Researcher: A protein surface that mixes aromatic rings with charged groups poses a chemical problem: a binder has to cover the greasy parts while leaving each charge either water or a partner. Our target with such a surface is YqiB, an uncharacterized protein from Escherichia coli O157:H7.

The target sequence is: MKRYTPDFPEMMRLCEMNFSQLRRLLPRNDAPGETVSYQVANAQYRLTIVESTRYTTLVTIEQTAPAISYWSLPSMTVRLYHDAMVAEVCSSQQIFRFKARYDYPNKKLHQRDEKHQINQFLADWLRYCLAHGAMAIPVY

The starting 93-residue minibinder is: SLSLPEKFEKIAEEAYKKAKNDKEREKAFKEFEKLANKFIKELKKELKEAKKGDKKDKKTKKLIKRLEDDIRALKVLRYQALFNMFQARKRAQ

The two are predicted to dock like this:
Amino acid sequence: MKRYTPDFPEMMRLCEMNFSQLRRLLPRNDAPGETVSYQVANAQYRLTIVESTRYTTLVTIEQTAPAISYWSLPSMTVRLYHDAMVAEVCSSQQIFRFKARYDYPNKKLHQRDEKHQINQFLADWLRYCLAHGAMAIPVY
Amino acid sequence: SLSLPEKFEKIAEEAYKKAKNDKEREKAFKEFEKLANKFIKELKKELKEAKKGDKKDKKTKKLIKRLEDDIRALKVLRYQALFNMFQARKRAQ
């Protein structure tokens, strides 16, 4: 039995889970430009295939209809790696920090915390979507 | 009748309507993050108690799932509150 070192096992499991769950929400047709939309609570989200190759798929997730106008959500770009069966958040907008060096006691802890938070946010969002809004299958 | 995420959204909407400038909005979003943390803590306590029950019982499984789903919704709302707090802070500077 092979396990990664303790430094990475939580992140790897998170990225593996994100891959599995995001696949369930993607459009059935994975051609670039294909979209699918979901109502989740008081918001609407759209997933768009940006790129699709044998090795990776790049997807954007964006809020298209806020139910409460003061709640903004940064868009996310997520890359799925087909061979590794992992997904990771890779858009610069998904790191929604302000020069947080002055707001956090430790810069290295802040950077690790941000990467973990963004992928954890994706995981929480995916599970919430699957629980509350994802069961309708789009007609193509 | 309202779930904690729904209750949070109602409280947040009412409080946000009272904010008149970005400084007041920053304060409001900071309070929303605190409220989300409070609700998450309450739900995590209930989840811990529910997991002590028979995990194969249907009512116990439904309760655990509902509590987990509510916690995730509040975590999403908390991230949104944090993001908007920093945006309001930046605009107020």
């Amino acid at each position: 039995m092979k396990r990664y070192t303790p430094d990475f096992p939580e992140m790897m499991r998170l990225c593996e889970m994100n891959f599995s769950q995001l696949r369930r929400l993607l459009p059935r047709n994975d051609a670039p430009g294909e979209t699918v939309s979901y109502q989740v609570a008081n918001a609407q989200y759209r997933l768009t295939i940006v790129e699709s190759t044998r090795y990776t798929t790049l997807v954007t997730i964006e809020q298209t209809a806020p139910a409460i106008s003061y709640w903004s959500l940064p868009s996310m770009t997520v890359r799925l790696y087909h061979d590794a069966m992992v997904a990771e958040v890779c858009s610069s907008q998904q790191i929604f920090r302000f020069k947080a060096r002055y707001d956090y006691p430790n810069k290295k802890l802040h950077q690790r915390d941000e990467k973990h938070q963004i992928n954890q946010f994706l995981a929480d969002w995916l599970r919430y979507c699957l629980a509350h809004g994802a069961m309708a299958i789009p007609v193509y | 009748s309202l779930s904690l995420p729904e209750k949070f959204e109602k409280i947040a909407e009412e409080a946000y309507k009272k904010a008149k400038n970005d400084k007041e909005r920053e304060k409001a979003f900071k309070e929303f993050e605190k409220l989300a943390n409070k609700f998450i803590k309450e739900l995590k306590k209930e989840l811990k108690e529910a997991k002590k029950g028979d995990k194969k019982d249907k009512k116990t499984k439904k309760l655990i799932k509902r509590l987990e789903d509510d916690i995730r919704a509040l975590k999403v709302l908390r991230y949104q509150a944090l993001f908007n707090m920093f945006q309001a802070r930046k605009r107020a500077q």

Modeller: The structures and binding outcomes here are all predictions, with no measurements behind them. Each trial makes replacements in the binder and is compared with the reference, the best design so far.

Researcher: Imagine the starting design with R72D/Y79G, both in helix 3. How does its affinity compare?

Modeller: Predicted affinity is higher, and this becomes the reference. Binder R72 sits against the target's like-charged R127, whereas D72 forms a salt bridge with it. G79 gives up the tyrosine's packing on target F96 and F121 and its hydrogen bond to the Q117 backbone, and the pose shifts. Relieving repulsion plausibly helps, but the two replacements aren't separated.

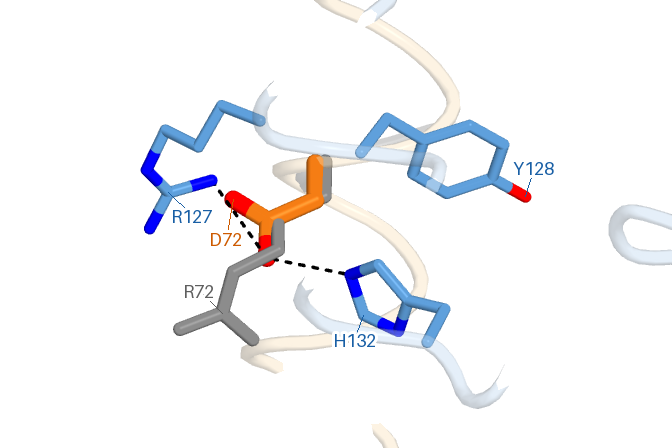
R72D near target R127, Y128 and H132, with the old binder laid onto the new pose; old side chains are gray, new ones orange and target residues blue. Dashes in these pictures mark polar contacts in a single prediction; a bond that most other predictions lack is treated as absent in the text.

Researcher: Would swapping the reference for the V76F variant improve our hit?

Modeller: No, it's a predicted setback. In helix 3, V76 rests against target Y128; phenylalanine also reaches Y45, F121 and W125. However, the pose shifts, and binder A73 and A81 lose target Y128 and W71, respectively. The ring may be too bulky to fit without displacing its neighbours.

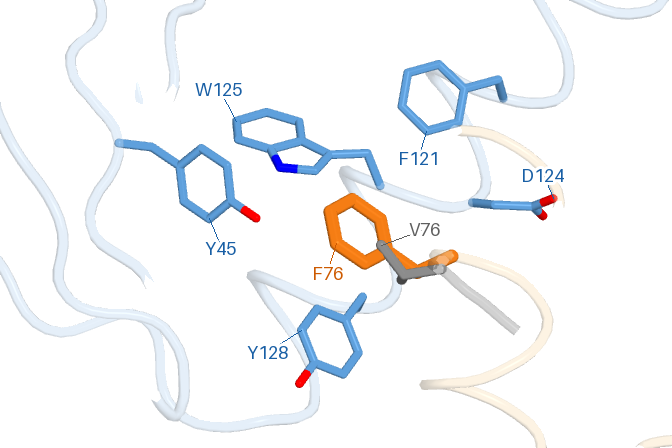
V76F with target Y45, F121, W125 and Y128.

Researcher: Does the V76R/F86Y variant bind more tightly?

Modeller: No, predicted binding is probably weaker. R76 hydrogen-bonds to target Y45 and lies against W125 and Y128. Further along helix 3, Y86 turns packing on target Q117 into a hydrogen bond and reaches I95, F96 and E114. Meanwhile binder F8 and Q80 lose target W71, and binder N84 loses its bond to the target's S72 backbone. Those losses may outweigh the gains.

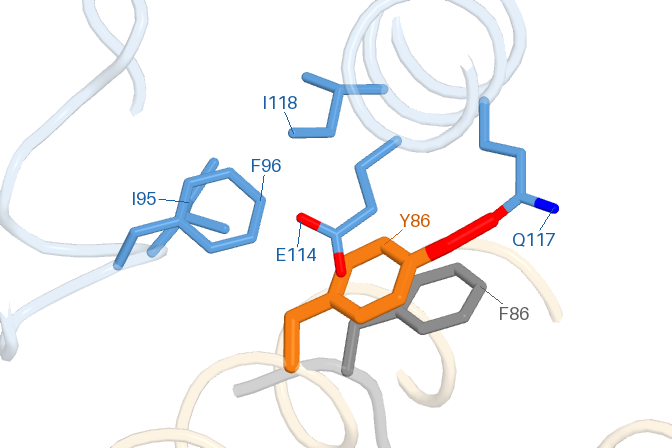
F86Y with target I95, F96, E114 and Q117.

Researcher: Does A81F/F86V undermine the reference or build on it?

Modeller: It undermines predicted binding. The small A81 in helix 3 touches target W71, while F81 finds no lasting partner. Position 86 moves from target Q117 to F96 and R97 as the pose shifts, and binder F8 and F29 lose target W71. Crowding near that tryptophan is one possible cause, though either replacement could be responsible.

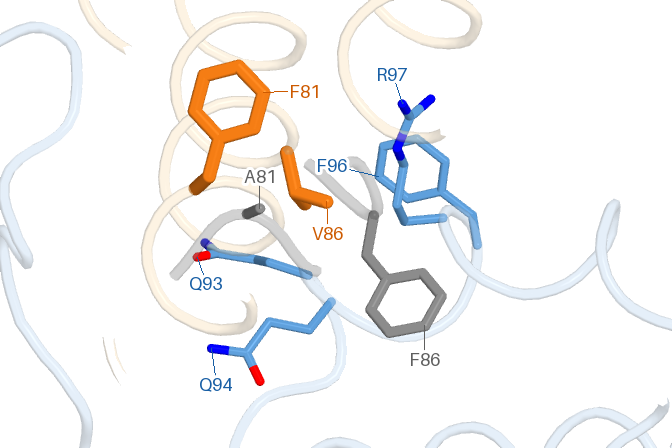
A81F/F86V with target Q93, Q94, F96 and R97, the old binder laid onto the new pose.

Researcher: Evaluate E9I/L82I: better binder, worse binder, or equivalent?

Modeller: A far better binder by prediction, and the new reference. In helix 1, I9 keeps the glutamate's contact with target I68 and adds N42. In helix 3, I82 meets target Q117, where leucine has no stable contact. Binder R78 also gains a salt bridge with target D124. A hydrocarbon likely suits the greasy I68 better than a carboxylate that needs water, but the credit belongs to the pair.

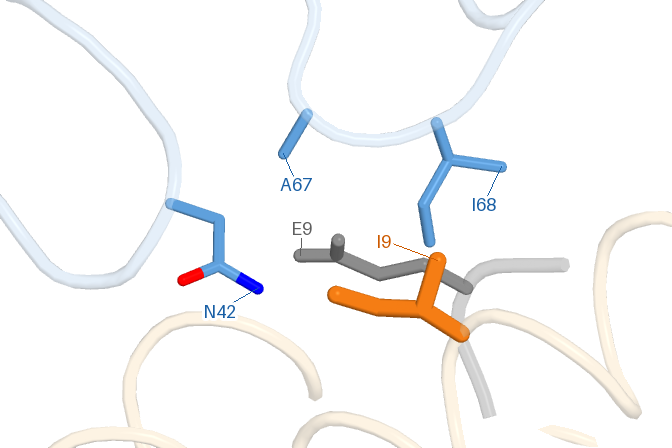
E9I with target N42, A67 and I68.

Researcher: Suppose a version differs only by D69K/F83L, both in helix 3. What happens to affinity?

Modeller: Computed affinity is higher, so both carry forward. K69 gives up the aspartate's hydrogen bond to target H132 but lies against both H132 and Y128. Position 83 leaves target P74 and I95 for Q117, I118 and F121. Together, lysine's long stem and leucine's branched tip may seat the binder better against the target's helical residues, although the bridge from binder R78 is lost.

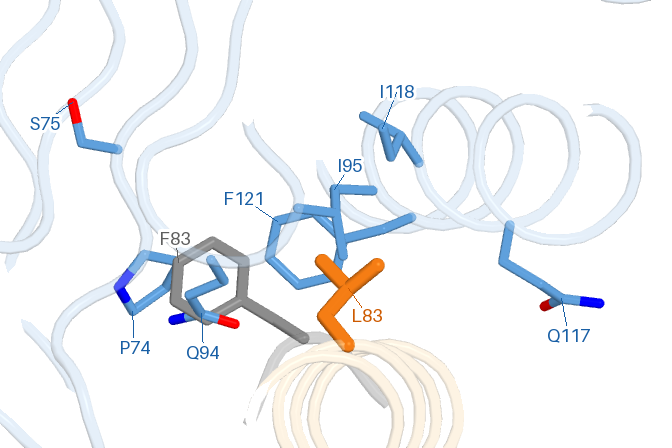
F83L with target P74, I95, Q117, I118 and F121.

Researcher: Would adopting E13H/Y16R be an improvement?

Modeller: No, the prediction is a lateral change, and the reference stays. In helix 1, E13 touches target I68 and hydrogen-bonds to S69; H13 moves to Y70. In the following binder loop, R16 keeps target Y70 and bonds to its backbone, but loses the tyrosine's contact with W71. These exchanges along one target loop seem to balance.

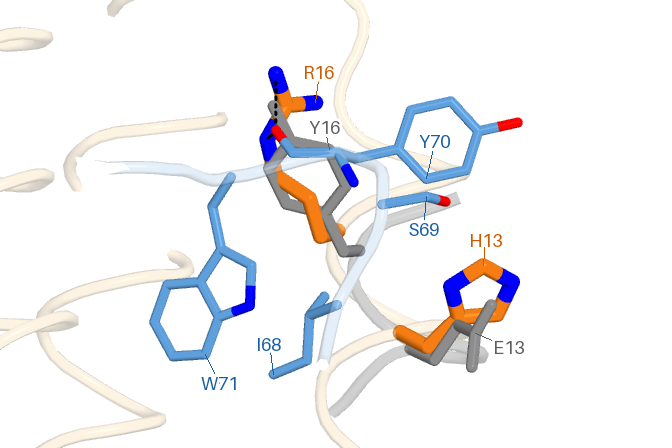
E13H/Y16R with target I68, S69, Y70 and W71.

Researcher: Does E13T/K69W hold the target more tightly than the reference?

Modeller: No, modelled binding is essentially unchanged. T13 likewise trades target I68 and S69 for Y70. W69 covers the same target residues as lysine, Y128 and H132, and adds a hydrogen bond to Y128. In this pairing, the larger ring brings no evident advantage.

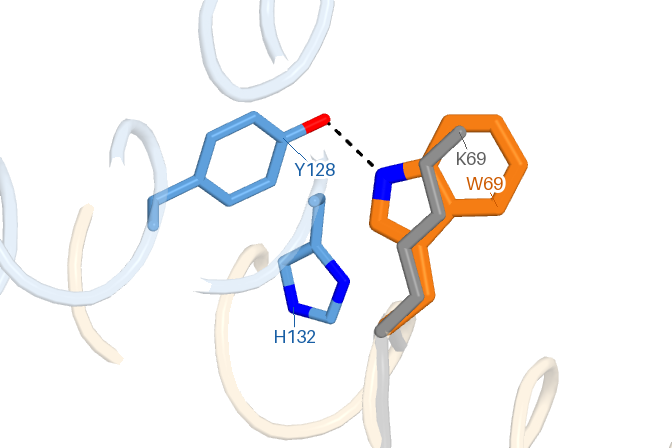
K69W with target Y128 and H132.

Researcher: Does A28M add to what the reference does well, or detract from it?

Modeller: It adds slightly to predicted binding and is carried forward. A28 in helix 2 makes no sustained contact, while methionine reaches target Y70. Its flexible, nonpolar chain plausibly covers more of that ring. Binder A12 also gains target I68 and bonds through its own backbone to Y70, though binder Y16 loses target W71.

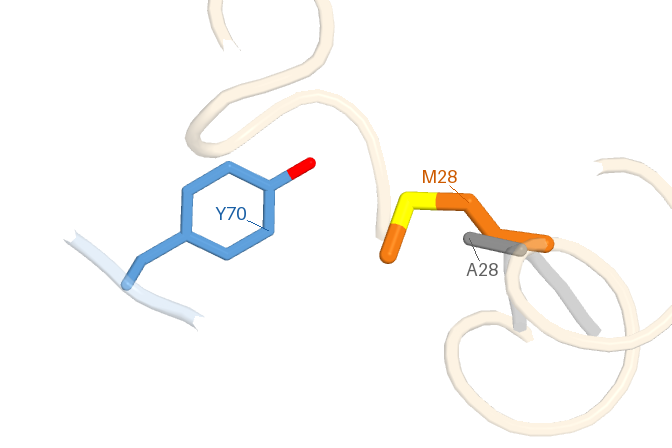
A28M with target Y70.

Researcher: How do you rate N84Q: better, worse or equivalent?

Modeller: Equivalent in predicted affinity, so N84 stays. Both amides hydrogen-bond from helix 3 to the backbone of target S72. The extra methylene apparently fits without improving that interaction.

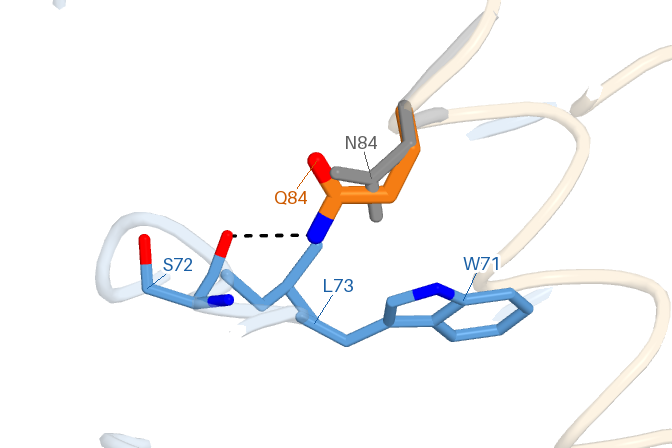
N84Q with target W71, S72 and L73.

Researcher: Picture the reference with Q80L/K90A in helix 3. Where does its affinity stand?

Modeller: Expected affinity is comparable. L80 keeps target W71 and adds P74 and F121, suitable neighbours for a hydrocarbon. A90 touches target Y104 but gives up the lysine's salt bridge with E114. Added packing may offset the lost charge pair.

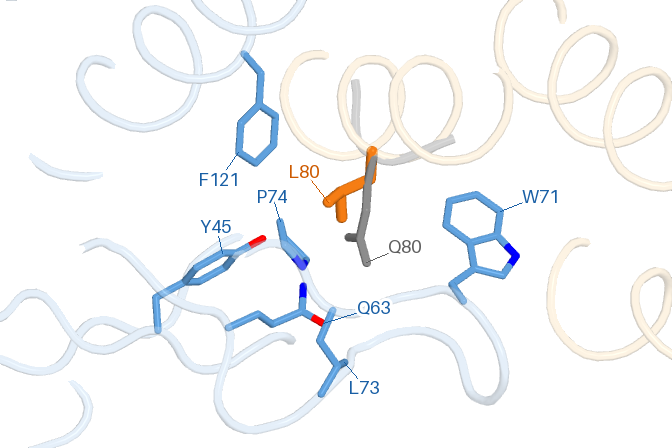
Q80L with target W71, P74 and F121.

Researcher: Would switching to F32N/K69E improve our hit?

Modeller: No, it's predicted to be a sideways move. N32 in helix 2 still touches target W71, as phenylalanine does. E69 keeps target Y128 and H132 and hydrogen-bonds to Y128, suggesting that reach matters more than charge there. Binder D72 loses its salt bridge with target R127; the contacts don't explain why that carries no net cost.

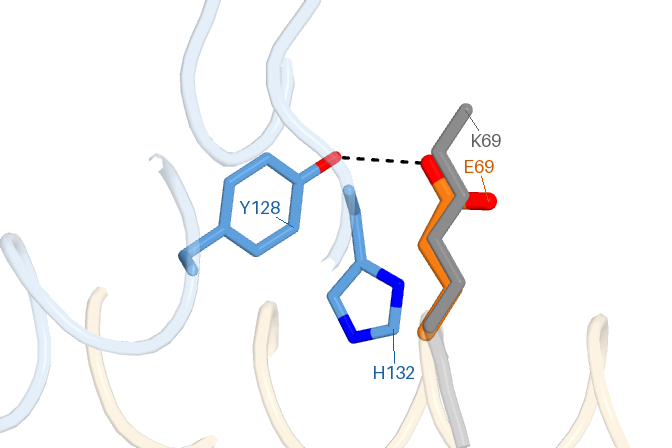
K69E with target Y128 and H132.

Researcher: Is binding tighter with K69F/R78D?

Modeller: No, predicted binding is far weaker. In the reference, K69 lies against target Y128 and H132, and R78, also in helix 3, only grazes target D124. The variant has no reliable placement, so its contacts can't be interpreted. Repulsion between binder D78 and target D124 is conceivable, but neither replacement is tested alone.

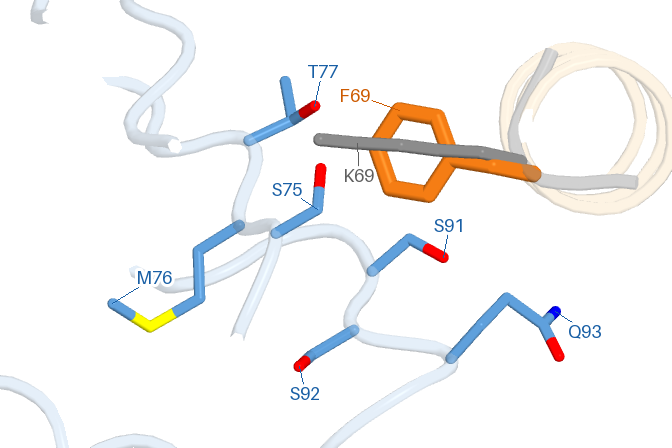
K69F with target S75, M76, T77, S91, S92 and Q93, the old binder laid onto the new pose.

Researcher: Does N84H erode the reference's strengths or extend them?

Modeller: It keeps pace in the predictions. Histidine preserves the bond to the target's S72 backbone, adds one to W71 and touches W71 and L73. Binder A12 and E13 lose hydrogen bonds to the same target loop, which may cancel the gain.

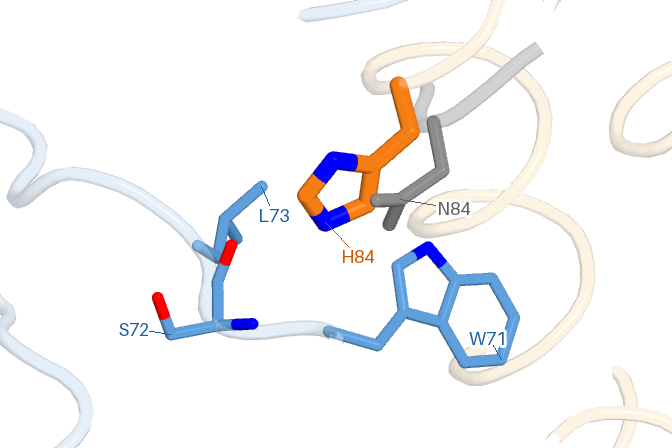
N84H with target W71, S72 and L73.

Researcher: Is F86K/Q87S a better, worse or equivalent binder?

Modeller: Equivalent, as modelled. F86 lies across target D113, E114 and Q117; lysine keeps the latter two and forms a salt bridge with D113. Next door in helix 3, the shorter S87 loses glutamine's hydrogen bond to target S72, and binder K90 loses its bridge to target E114. It looks like an even trade of polar contacts.

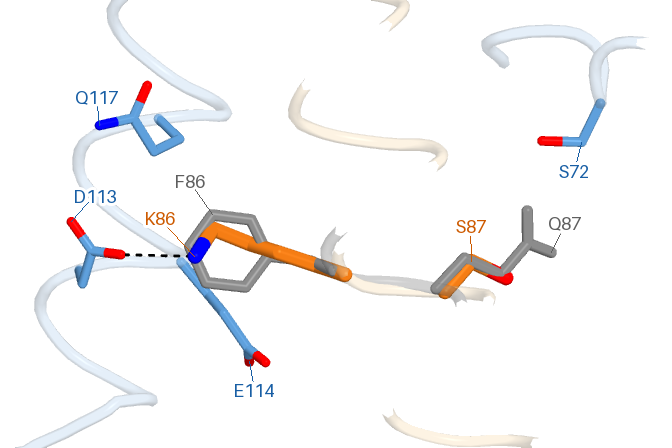
F86K/Q87S with target S72, D113, E114 and Q117.

Researcher: Imagine changing only D72F. How does affinity compare?

Modeller: Predicted affinity is lower than the reference's. D72 pairs with target R127 and hydrogen-bonds to H132. Phenylalanine rests against target R127 and Y128 but makes neither polar bond. This single replacement supports the inference that a carboxylate suits the spot.

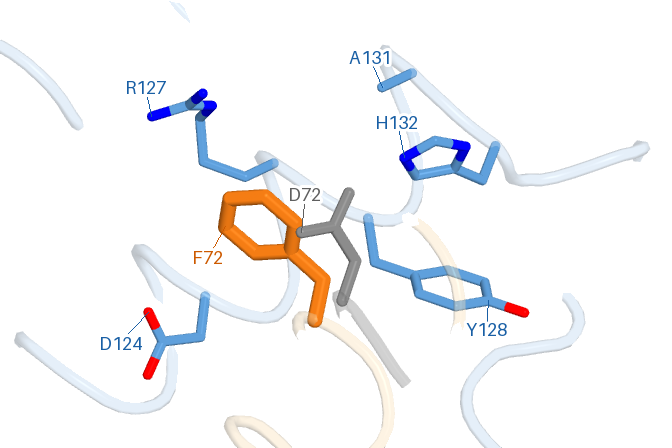
D72F with target R127, Y128 and H132.

Researcher: Which design comes out best overall?

Modeller: The one carrying E9I/A28M/D69K/R72D/Y79G/L82I/F83L. It is predicted to bind far better than the start, with a confidently modelled interface.

Its sequence is: SLSLPEKFIKIAEEAYKKAKNDKEREKMFKEFEKLANKFIKELKKELKEAKKGDKKDKKTKKLIKRLEKDIDALKVLRGQAILNMFQARKRAQ

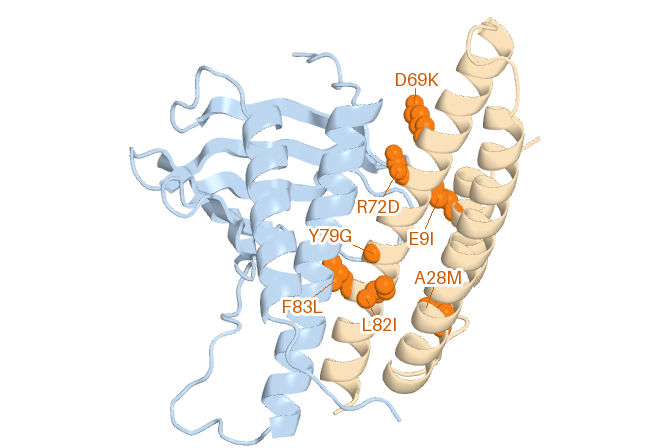
The final complex, with the target pale blue, the binder pale orange and side chains that differ from the start as orange spheres.

Researcher: What does this target want from a binder?

Modeller: The predictions favor covering two regions. One is the target loop from I68 to S72. Nonpolar binder side chains suit it: I9 meets I68, M28 meets Y70, and F8, A12, F29, F32 and A81 gather around W71. At binder position 84, asparagine, glutamine and histidine all supply a hydrogen bond to the target's S72 backbone.

The other is the target's helical face from D113 to H132, met by binder helix 3. The favored combination has aspartate at 72 facing target R127 and H132, compact valine at 76, glycine at 79, and aliphatic residues at 82 and 83 near target Q117. Several of these arrive in pairs, so their individual worth is uncertain. Binder positions 13 and 69 appear to accept varied chemistry.

The predictions argue against arginine or phenylalanine at binder positions 72 and 76 and, more tentatively, against a large ring at 81 or an acid at 78. They favor side chains that add contact while leaving the binder seated on both regions.